Side-chain edits to a minibinder against a bacterial zinc-binding protein

Target, a bacterial zinc-binding protein: MKKKLISQINNPDAADTITNQHKKFGKTIGVNGCFGSSNIGQMTGFIARKIVSEIPSAFMRCPIGLYPEVEGPSQVMLYDDYQVVIDGCKGKCLGLTCEKAGLSMDLYYTLDDNFSLKKKPGPDFDEQKMNEIADLIIKDIRKMTDA

Starting binder, 73 residues: GFEKPKSLEELAEMSKEDRQAYFHRNYYLQRLEKSAGNPKLAAVYRELVAAAGKLTKEQEREYLKLLDEIEDQ

Predicted structure:
């Protein structure tokens, strides 16, 4: 999905969001989980939610619109200065979605491969483990942006 | 990937840079494995595996453009 001039975005709420958040924070951080159906897929969404609740310049975006190129919802994501991408299982759907959209991933995580979590039917998951992983990623984000 | 899973404690002791090189390498290794039937894609993923953690954003985006061009063929 290609960036457009902000004036050419066919969704005024998206254009305002890009402009206002970048003006307020200077740099913005997109934090997205695959939010899939499995336990570890669900964990990615709640990890992202915790991160954005603790880091004011971090925002969850709409990655599902990247492949169909939904103007507005997914255009905002293209303007984040950093991309934090969290997949649950070996399918790595969000990483692949970003790759095919031409988005490099500044921080990438797969809960299955990287954190040795087993995929099980959702939606229930280990909330303590979710919090521990989120705290690690928050540290990575703060170190990345502290420079 | 081929590497044994690391515990959360082991991951926390790594630097952010080392974790991200390790995670990006594992990502591109999986892509390389799945591209075995396409030599042009495999060649690019092989380079991404070798350079994981060492690329600038711009360098990585150039690789992503190349992957997209190959897939359109």
């Amino acid at each position: 999905m290609k960036k457009k001039l902000i004036s050419q975005i066919n969704n005024p709420d998206a254009a305002d969001t890009i402009t206002n958040q970048h003006k307020k924070f200077g740099k913005t951080i997109g934090v997205n989980g695959c939010f899939g159906s499995s336990n570890i897929g669900q964990m990615t969404g709640f990890i992202a939610r915790k991160i954005v609740s603790e880091i004011p310049s971090a925002f969850m975006r709409c990655p599902i619109g990247l492949y169909p190129e939904v103007e507005g919802p997914s255009q905002v994501m293209l303007y984040d200065d950093y991309q934090v991408v969290i997949d649950g299982c070996k399918g790595k759907c969000l990483g692949l979605t970003c790759e095919k959209a031409g988005l490099s991933m500044d921080l990438y995580y797969t809960l299955d491969d990287n954190f040795s979590l087993k995929k099980k039917p959702g939606p229930d998951f280990d909330e303590q483990k979710m919090n521990e992983i989120a705290d690690l990623i928050i540290k990575d984000i703060r170190k990345m942006t502290d420079a | 990937g081929f590497e044994k899973p690391k515990s959360l404690e082991e991951l926390a002791e790594m630097s952010k840079e080392d974790r991200q090189a390790y995670f990006h390498r594992n990502y591109y290794l999986q892509r390389l494995e799945k591209s075995a039937g396409n030599p042009k894609l495999a060649a690019v993923y092989r380079e991404l595996v070798a350079a994981a953690g060492k690329l600038t954003k711009e360098q990585e985006r150039e690789y992503l453009k190349l992957l997209d061009e190959i897939e359109d063929q």

The site comprised a target helix bearing Glu99 and Lys100, a loop leading into the Leu107–Thr110 strand, and a flank formed by Phe115, Leu136 and Asp140. The binder met it mainly through its second and fourth helices. All structures were predicted, and the binding outcomes were computed from their interfaces rather than measured. Each candidate was made from, and compared with, the best design so far, called the template. Edited residues always belonged to the binder.

Candidate 1 had phenylalanine in place of Arg19, which lay against target Leu136 and formed a salt bridge with Asp140. With this edit included, the binder was predicted to fall far short of the template. No reliable complex emerged, probably because a neutral ring could not replace the charge pair.

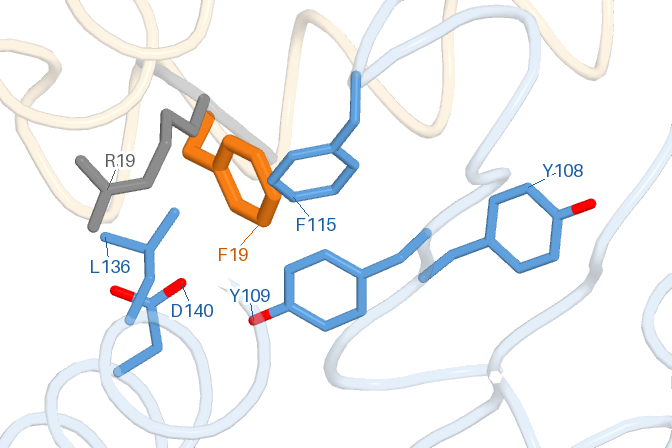
Phenylalanine (orange) in place of Arg19 (gray), overlaid on the template's pose near target Phe115, Leu136 and Asp140 (blue). These views use one predicted model apiece and draw its polar contacts as dashes; the text counts only contacts that most of the models share.

Candidate 2 had asparagine in place of Leu64, which rested on target Glu99, Gly102 and Leu103, and glutamate in place of Leu67, which grazed Glu99. The effect was a large drop in predicted affinity. The binder could not be placed with confidence; lost nonpolar contact or repulsion from target Glu99 may have contributed.

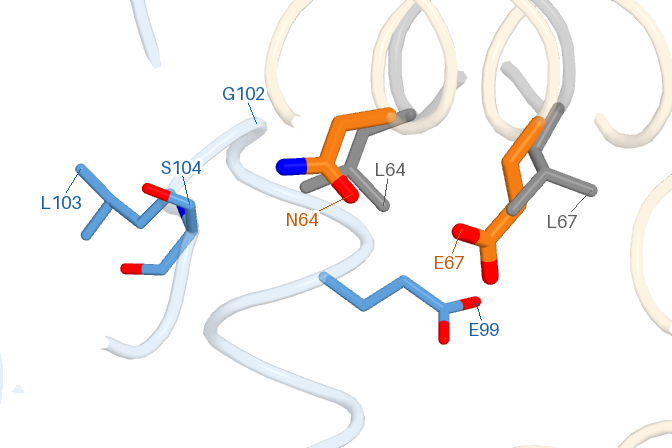
Asparagine and glutamate in place of Leu64 and Leu67, overlaid on the template's pose near target Glu99 and Leu103.

Candidate 3 had histidine in place of Tyr27 and alanine in place of Arg61. The tyrosine sat among target Lys92, Met105 and Tyr108, hydrogen-bonding to Glu99 and the Gly95 backbone; the arginine bonded to target Ser104. Applied to the template, the pair strongly disfavored modelled binding. The pose became uncertain, perhaps because neither shorter side chain could reach those partners.

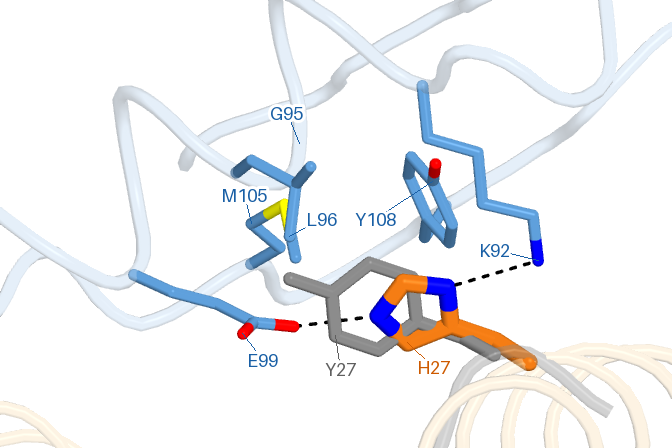
Histidine in place of Tyr27, with target Gly95, Glu99 and Tyr108.

Candidate 4 had histidine in place of Arg19, the partner of target Asp140, and glutamate in place of Gln20, which touched target Leu107 and hydrogen-bonded to the Tyr108 backbone. Together they pushed predicted binding sharply downward. No dependable pose remained. Both edits made the binder more negative near an acidic target residue, a plausible cause.

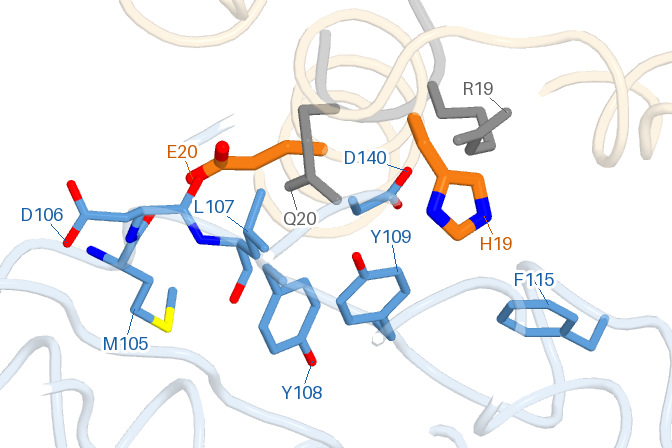
Histidine and glutamate in place of Arg19 and Gln20, overlaid on the template's pose near target Tyr108 and Asp140.

Candidate 5 had leucine in place of Gln20, which met the target strand at Leu107 and Tyr108. Against the template, it was predicted to be far weaker. Its placement was unresolved, suggesting that nonpolar bulk could not substitute for the amide's hydrogen bond to the backbone.

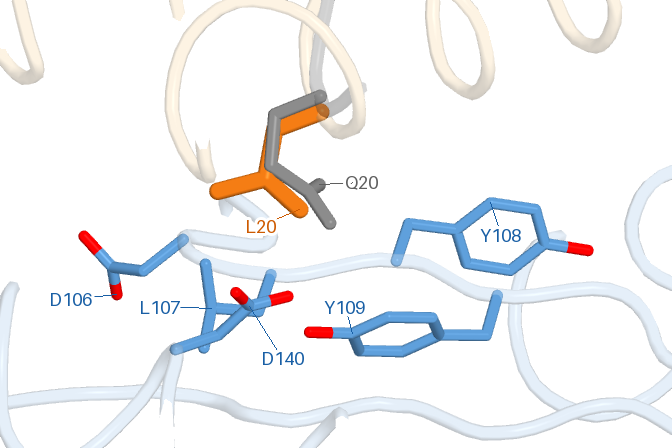
Leucine in place of Gln20, overlaid on the template's pose near target Leu107 and Tyr108.

Candidate 6 had isoleucine in place of Arg19, which spanned target Leu136 and Asp140. Carrying this edit, the binder was expected to underperform the template by a wide margin. No credible complex formed in the model. Like phenylalanine, isoleucine presumably left the aspartate without its countercharge.

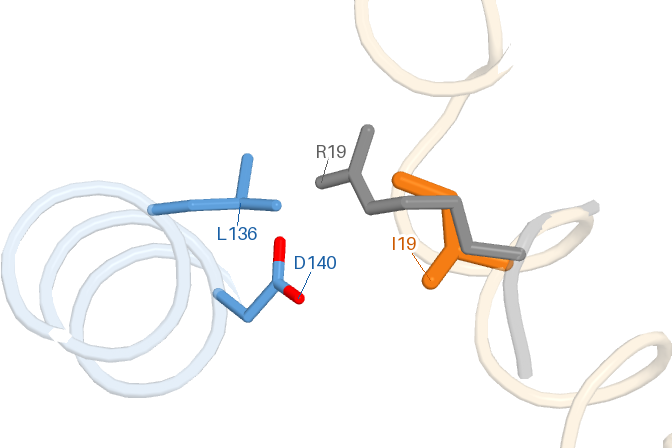
Isoleucine in place of Arg19, overlaid on the template's pose near target Leu136 and Asp140.

Candidate 7 had tryptophan in place of Tyr27, which hydrogen-bonded to target Gly95 and Glu99. The edit greatly lowered computed affinity. With no settled pose, the reason could only be inferred: the indole was bulkier and lacked the tyrosine's hydroxyl.

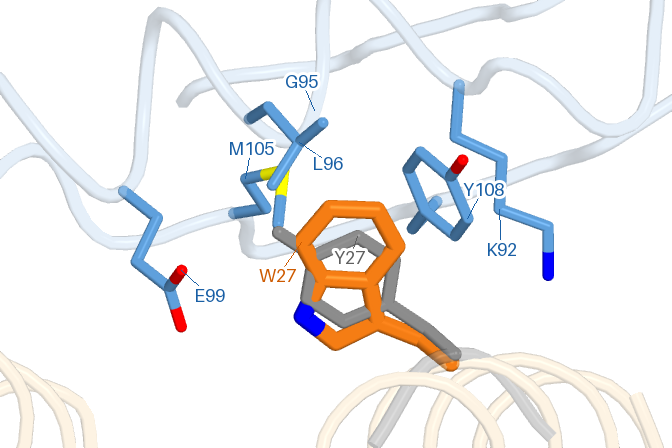
Tryptophan in place of Tyr27, with target Gly95, Glu99 and Tyr108.

Candidate 8 had glutamate in place of both Gln20, beside target Leu107 and Tyr108, and Leu64, beside target Glu99, Gly102 and Leu103. Introduced into the template, these edits heavily disfavored predicted binding. The binding mode was undefined, possibly because the added carboxylates suited this acid-rich surface poorly.

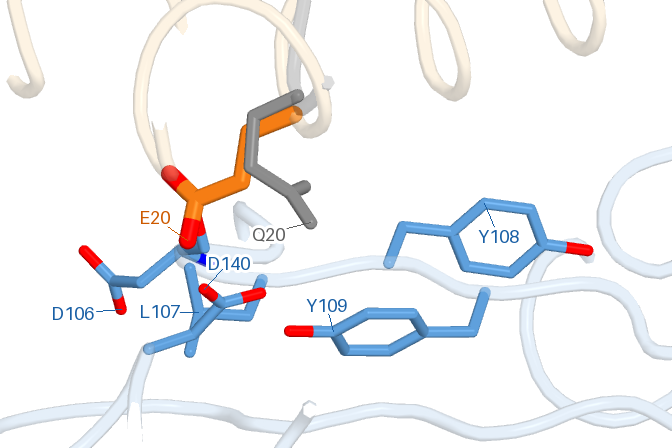
Glutamate in place of Gln20, overlaid on the template's pose near target Asp106, Leu107 and Tyr108.

Candidate 9 had tryptophan in place of His24, which hydrogen-bonded to the target Met105 backbone, and valine in place of Arg31, which touched target Leu96 and paired with Glu99. Overall, modelled binding moved steeply downward. No trustworthy pose was available to distinguish crowding by tryptophan from loss of the arginine's contacts.

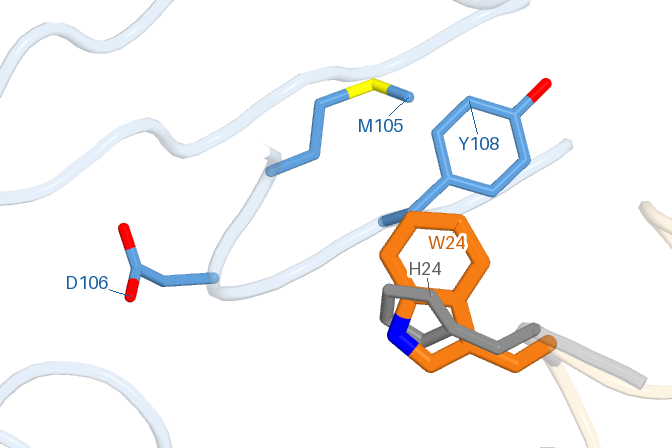
Tryptophan in place of His24, with target Met105, Asp106 and Tyr108.

Candidate 10 had asparagine in place of Glu71, which formed a salt bridge with target Lys100. Relative to the template, predicted binding was about equivalent, and the edit was not kept. Asn71 made no persistent contact, so the bridge appeared dispensable, as solvent-exposed charge pairs often are.

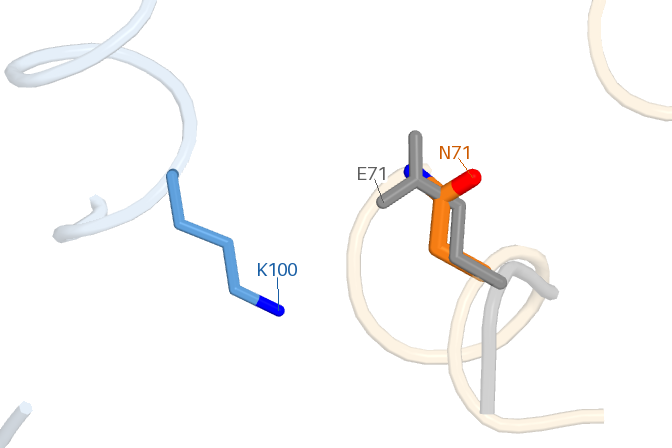
Asparagine in place of Glu71, with target Lys100.

Candidate 11 had isoleucine in place of Phe23, which lay against target Tyr108, Tyr109 and Asn114. With isoleucine present, the binder was predicted to underperform the template. Ile23 touched the same residues, so the contacts alone did not explain the decline; a flat ring may have fitted the tyrosines better.

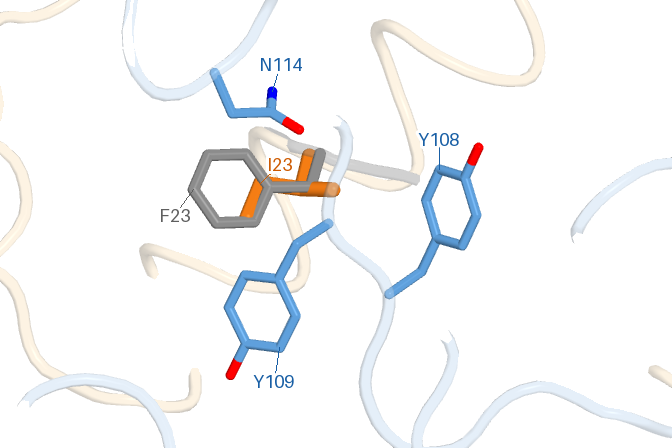
Isoleucine in place of Phe23, with target Tyr108, Tyr109 and Asn114.

Candidate 12 had phenylalanine in place of His24, a hydrogen-bond partner of the target Met105 backbone. This raised predicted affinity, and the candidate became the template. Phe24 nestled against target Met105 and Tyr108, while binder Glu60 gained a bond to the Met105 backbone. The interface thus probably added nonpolar packing while keeping that backbone engaged.

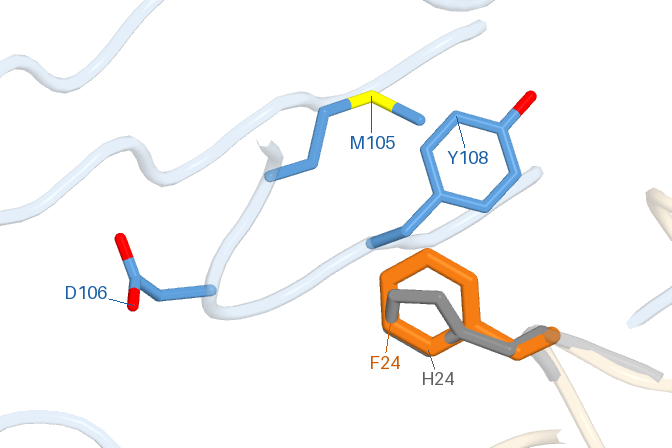
Phenylalanine in place of His24, with target Met105, Asp106 and Tyr108.

Candidate 13 had glutamine in place of Glu60, which touched target Ser104 and bonded to the Met105 backbone. Applied to the template, the edit strongly favored computed binding and was carried forward. Gln60 kept both contacts, and binder Phe23 shifted from target Asn114 toward Tyr108 and Thr110. A neutral amide was probably cheaper to bury than a carboxylate, particularly near target Asp106.

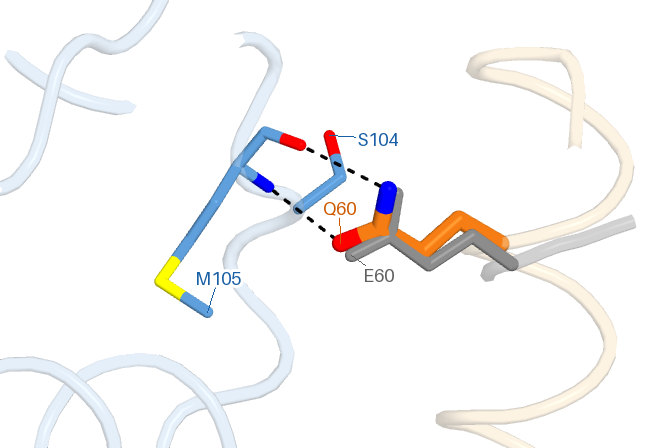
Glutamine in place of Glu60, with target Ser104 and Met105.

Candidate 14 had tyrosine in place of Ala12, which just reached target Leu136, and tryptophan in place of Gln20, which bonded to the target Tyr108 backbone. The pair drove predicted binding far downward. No convincing pose was found, as with earlier replacements of Gln20, although the tyrosine's bulk could also have interfered.

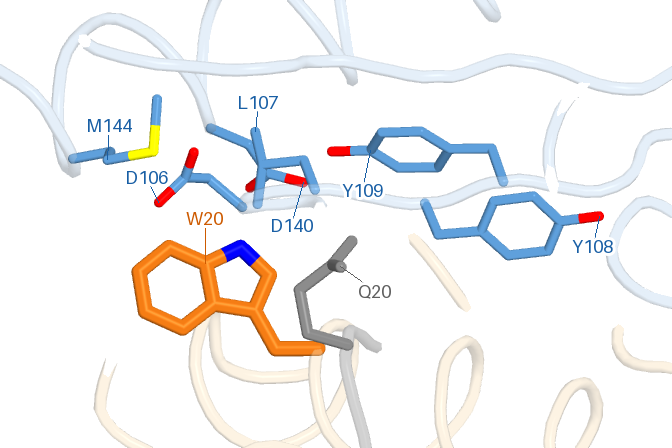
Tryptophan in place of Gln20, with target Leu107, Tyr108 and Asp140.

Candidate 15 had histidine in place of Arg31, which contacted target Leu96 and paired with Glu99, and threonine in place of Arg61, by then only brushing target Ser104. Compared with the template, modelled binding was much weaker. His31 retained Leu96 but lost the salt bridge, and Thr61 stayed marginal. Removing two positive charges near an acidic surface may have been costly.

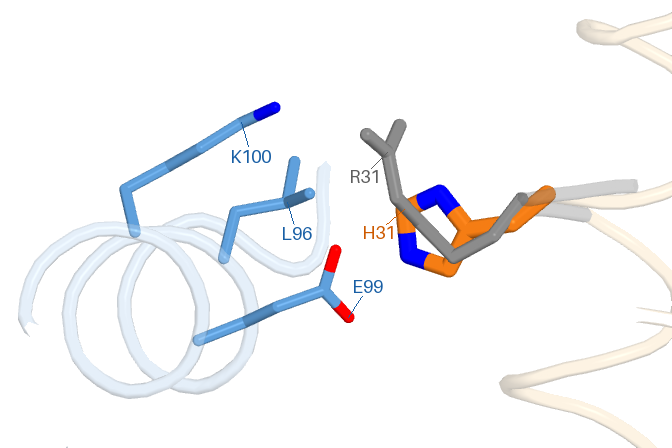
Histidine in place of Arg31, with target Leu96, Glu99 and Lys100.

Candidate 16 had asparagine in place of Lys16, which lay along target Asp140 and Lys143, and histidine in place of Arg31, beside target Leu96 and Glu99. With both included, the binder was expected to trail far behind the template. Asn16 gained a hydrogen bond to Asp140, but His31 scarcely reached its partners. The edit shared with candidate 15 cast suspicion on His31, without isolating it.

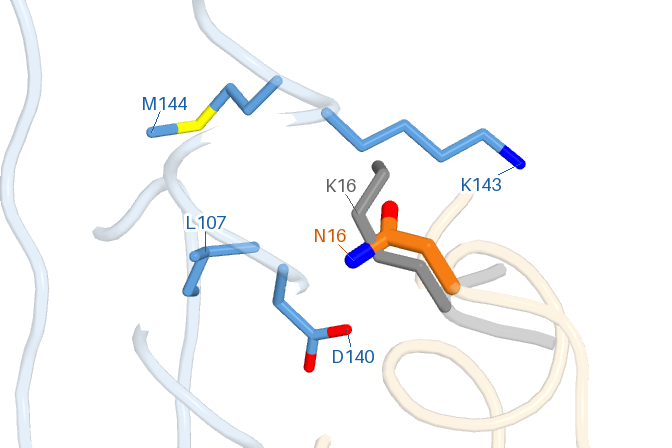
Asparagine in place of Lys16, with target Leu107, Asp140 and Lys143.

Candidate 17 had glutamine in place of Asp72, which in this template formed a salt bridge with target Lys2. The edit lowered predicted affinity. Gln72 found no lasting partner, suggesting that this peripheral charge pair had been useful.

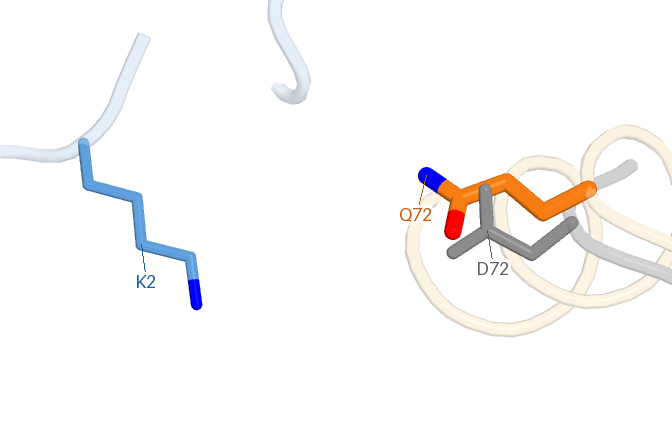
Glutamine in place of Asp72, with target Lys2.

Candidate 18 had glutamate in place of Phe24, which rested against target Met105 and Tyr108. Made in the template, this edit strongly disfavored modelled binding. Glu24 only skimmed target Met105 and Asp106, probably forfeiting the ring's packing while bringing like charges together.

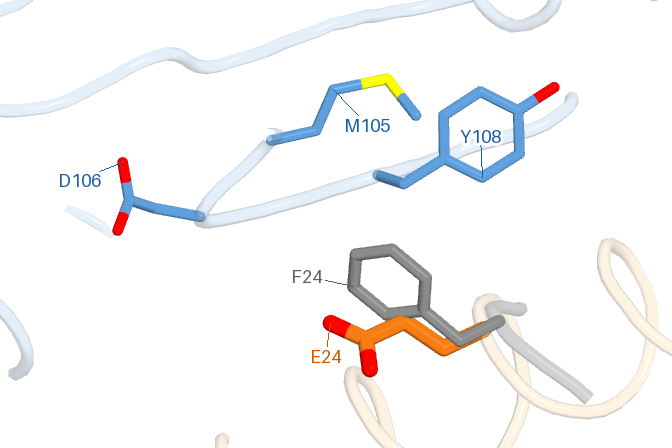
Glutamate in place of Phe24, with target Met105, Asp106 and Tyr108.

Candidate 19 had methionine in place of Leu11, which touched target Phe115, and tyrosine in place of Leu64, which covered target Glu99 and Gly102–Ser104. Together they pushed predicted binding upward, and both were kept. Met11 reached target Asn114 as well as Phe115, and Tyr64 lay over Glu99, Gly102 and Leu103. Either may have improved the fit. Binder Arg31 lost its salt bridge to target Glu99, so that bridge was apparently not essential.

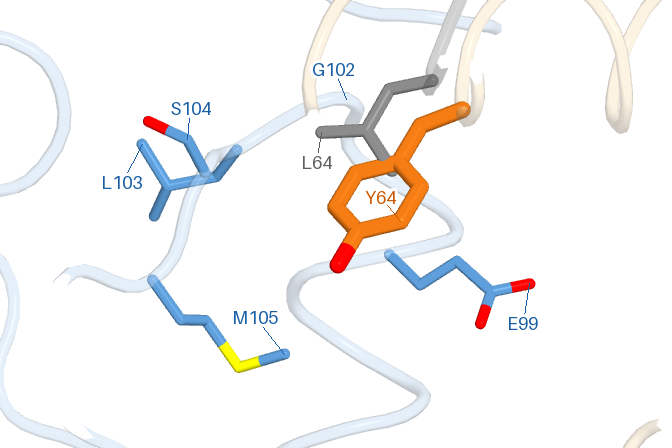
Tyrosine in place of Leu64, with target Glu99, Gly102 and Leu103.

Candidate 19 was the best design overall, carrying Met11, Phe24, Gln60 and Tyr64. Its interface was confidently modelled, and it was predicted to bind far better than the starting binder.

Final sequence: GFEKPKSLEEMAEMSKEDRQAYFFRNYYLQRLEKSAGNPKLAAVYRELVAAAGKLTKEQQREYYKLLDEIEDQ

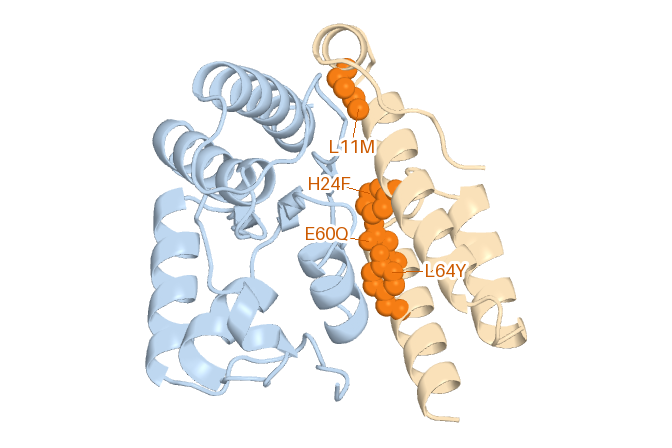
The final complex, with the target pale blue, the binder pale orange and side chains that differ from the start as orange spheres.

The predictions favored a binder with an aromatic center flanked by specific polar contacts. Binder Phe23 and Phe24 covered the target surface around Met105, Tyr108 and Tyr109, while Tyr27 supplied both a ring and hydrogen bonds to target Gly95 and Glu99. Arginine was preferred at binder position 19, opposite target Asp140, and neutral glutamines at 20 and 60, where they bonded to the target backbone. Aspartate at 72 appeared to help through target Lys2, whereas binder Glu71 was replaceable. Support for arginine at 31, methionine at 11 and a large, mostly nonpolar residue at 64 came only from paired edits. The predictions argued against hydrophobic replacements for binder Arg19 or Gln20, isoleucine at 23, tryptophan at 27, and carboxylates at 24, 60 and probably 20, which faced the target's Ser104–Tyr108 segment.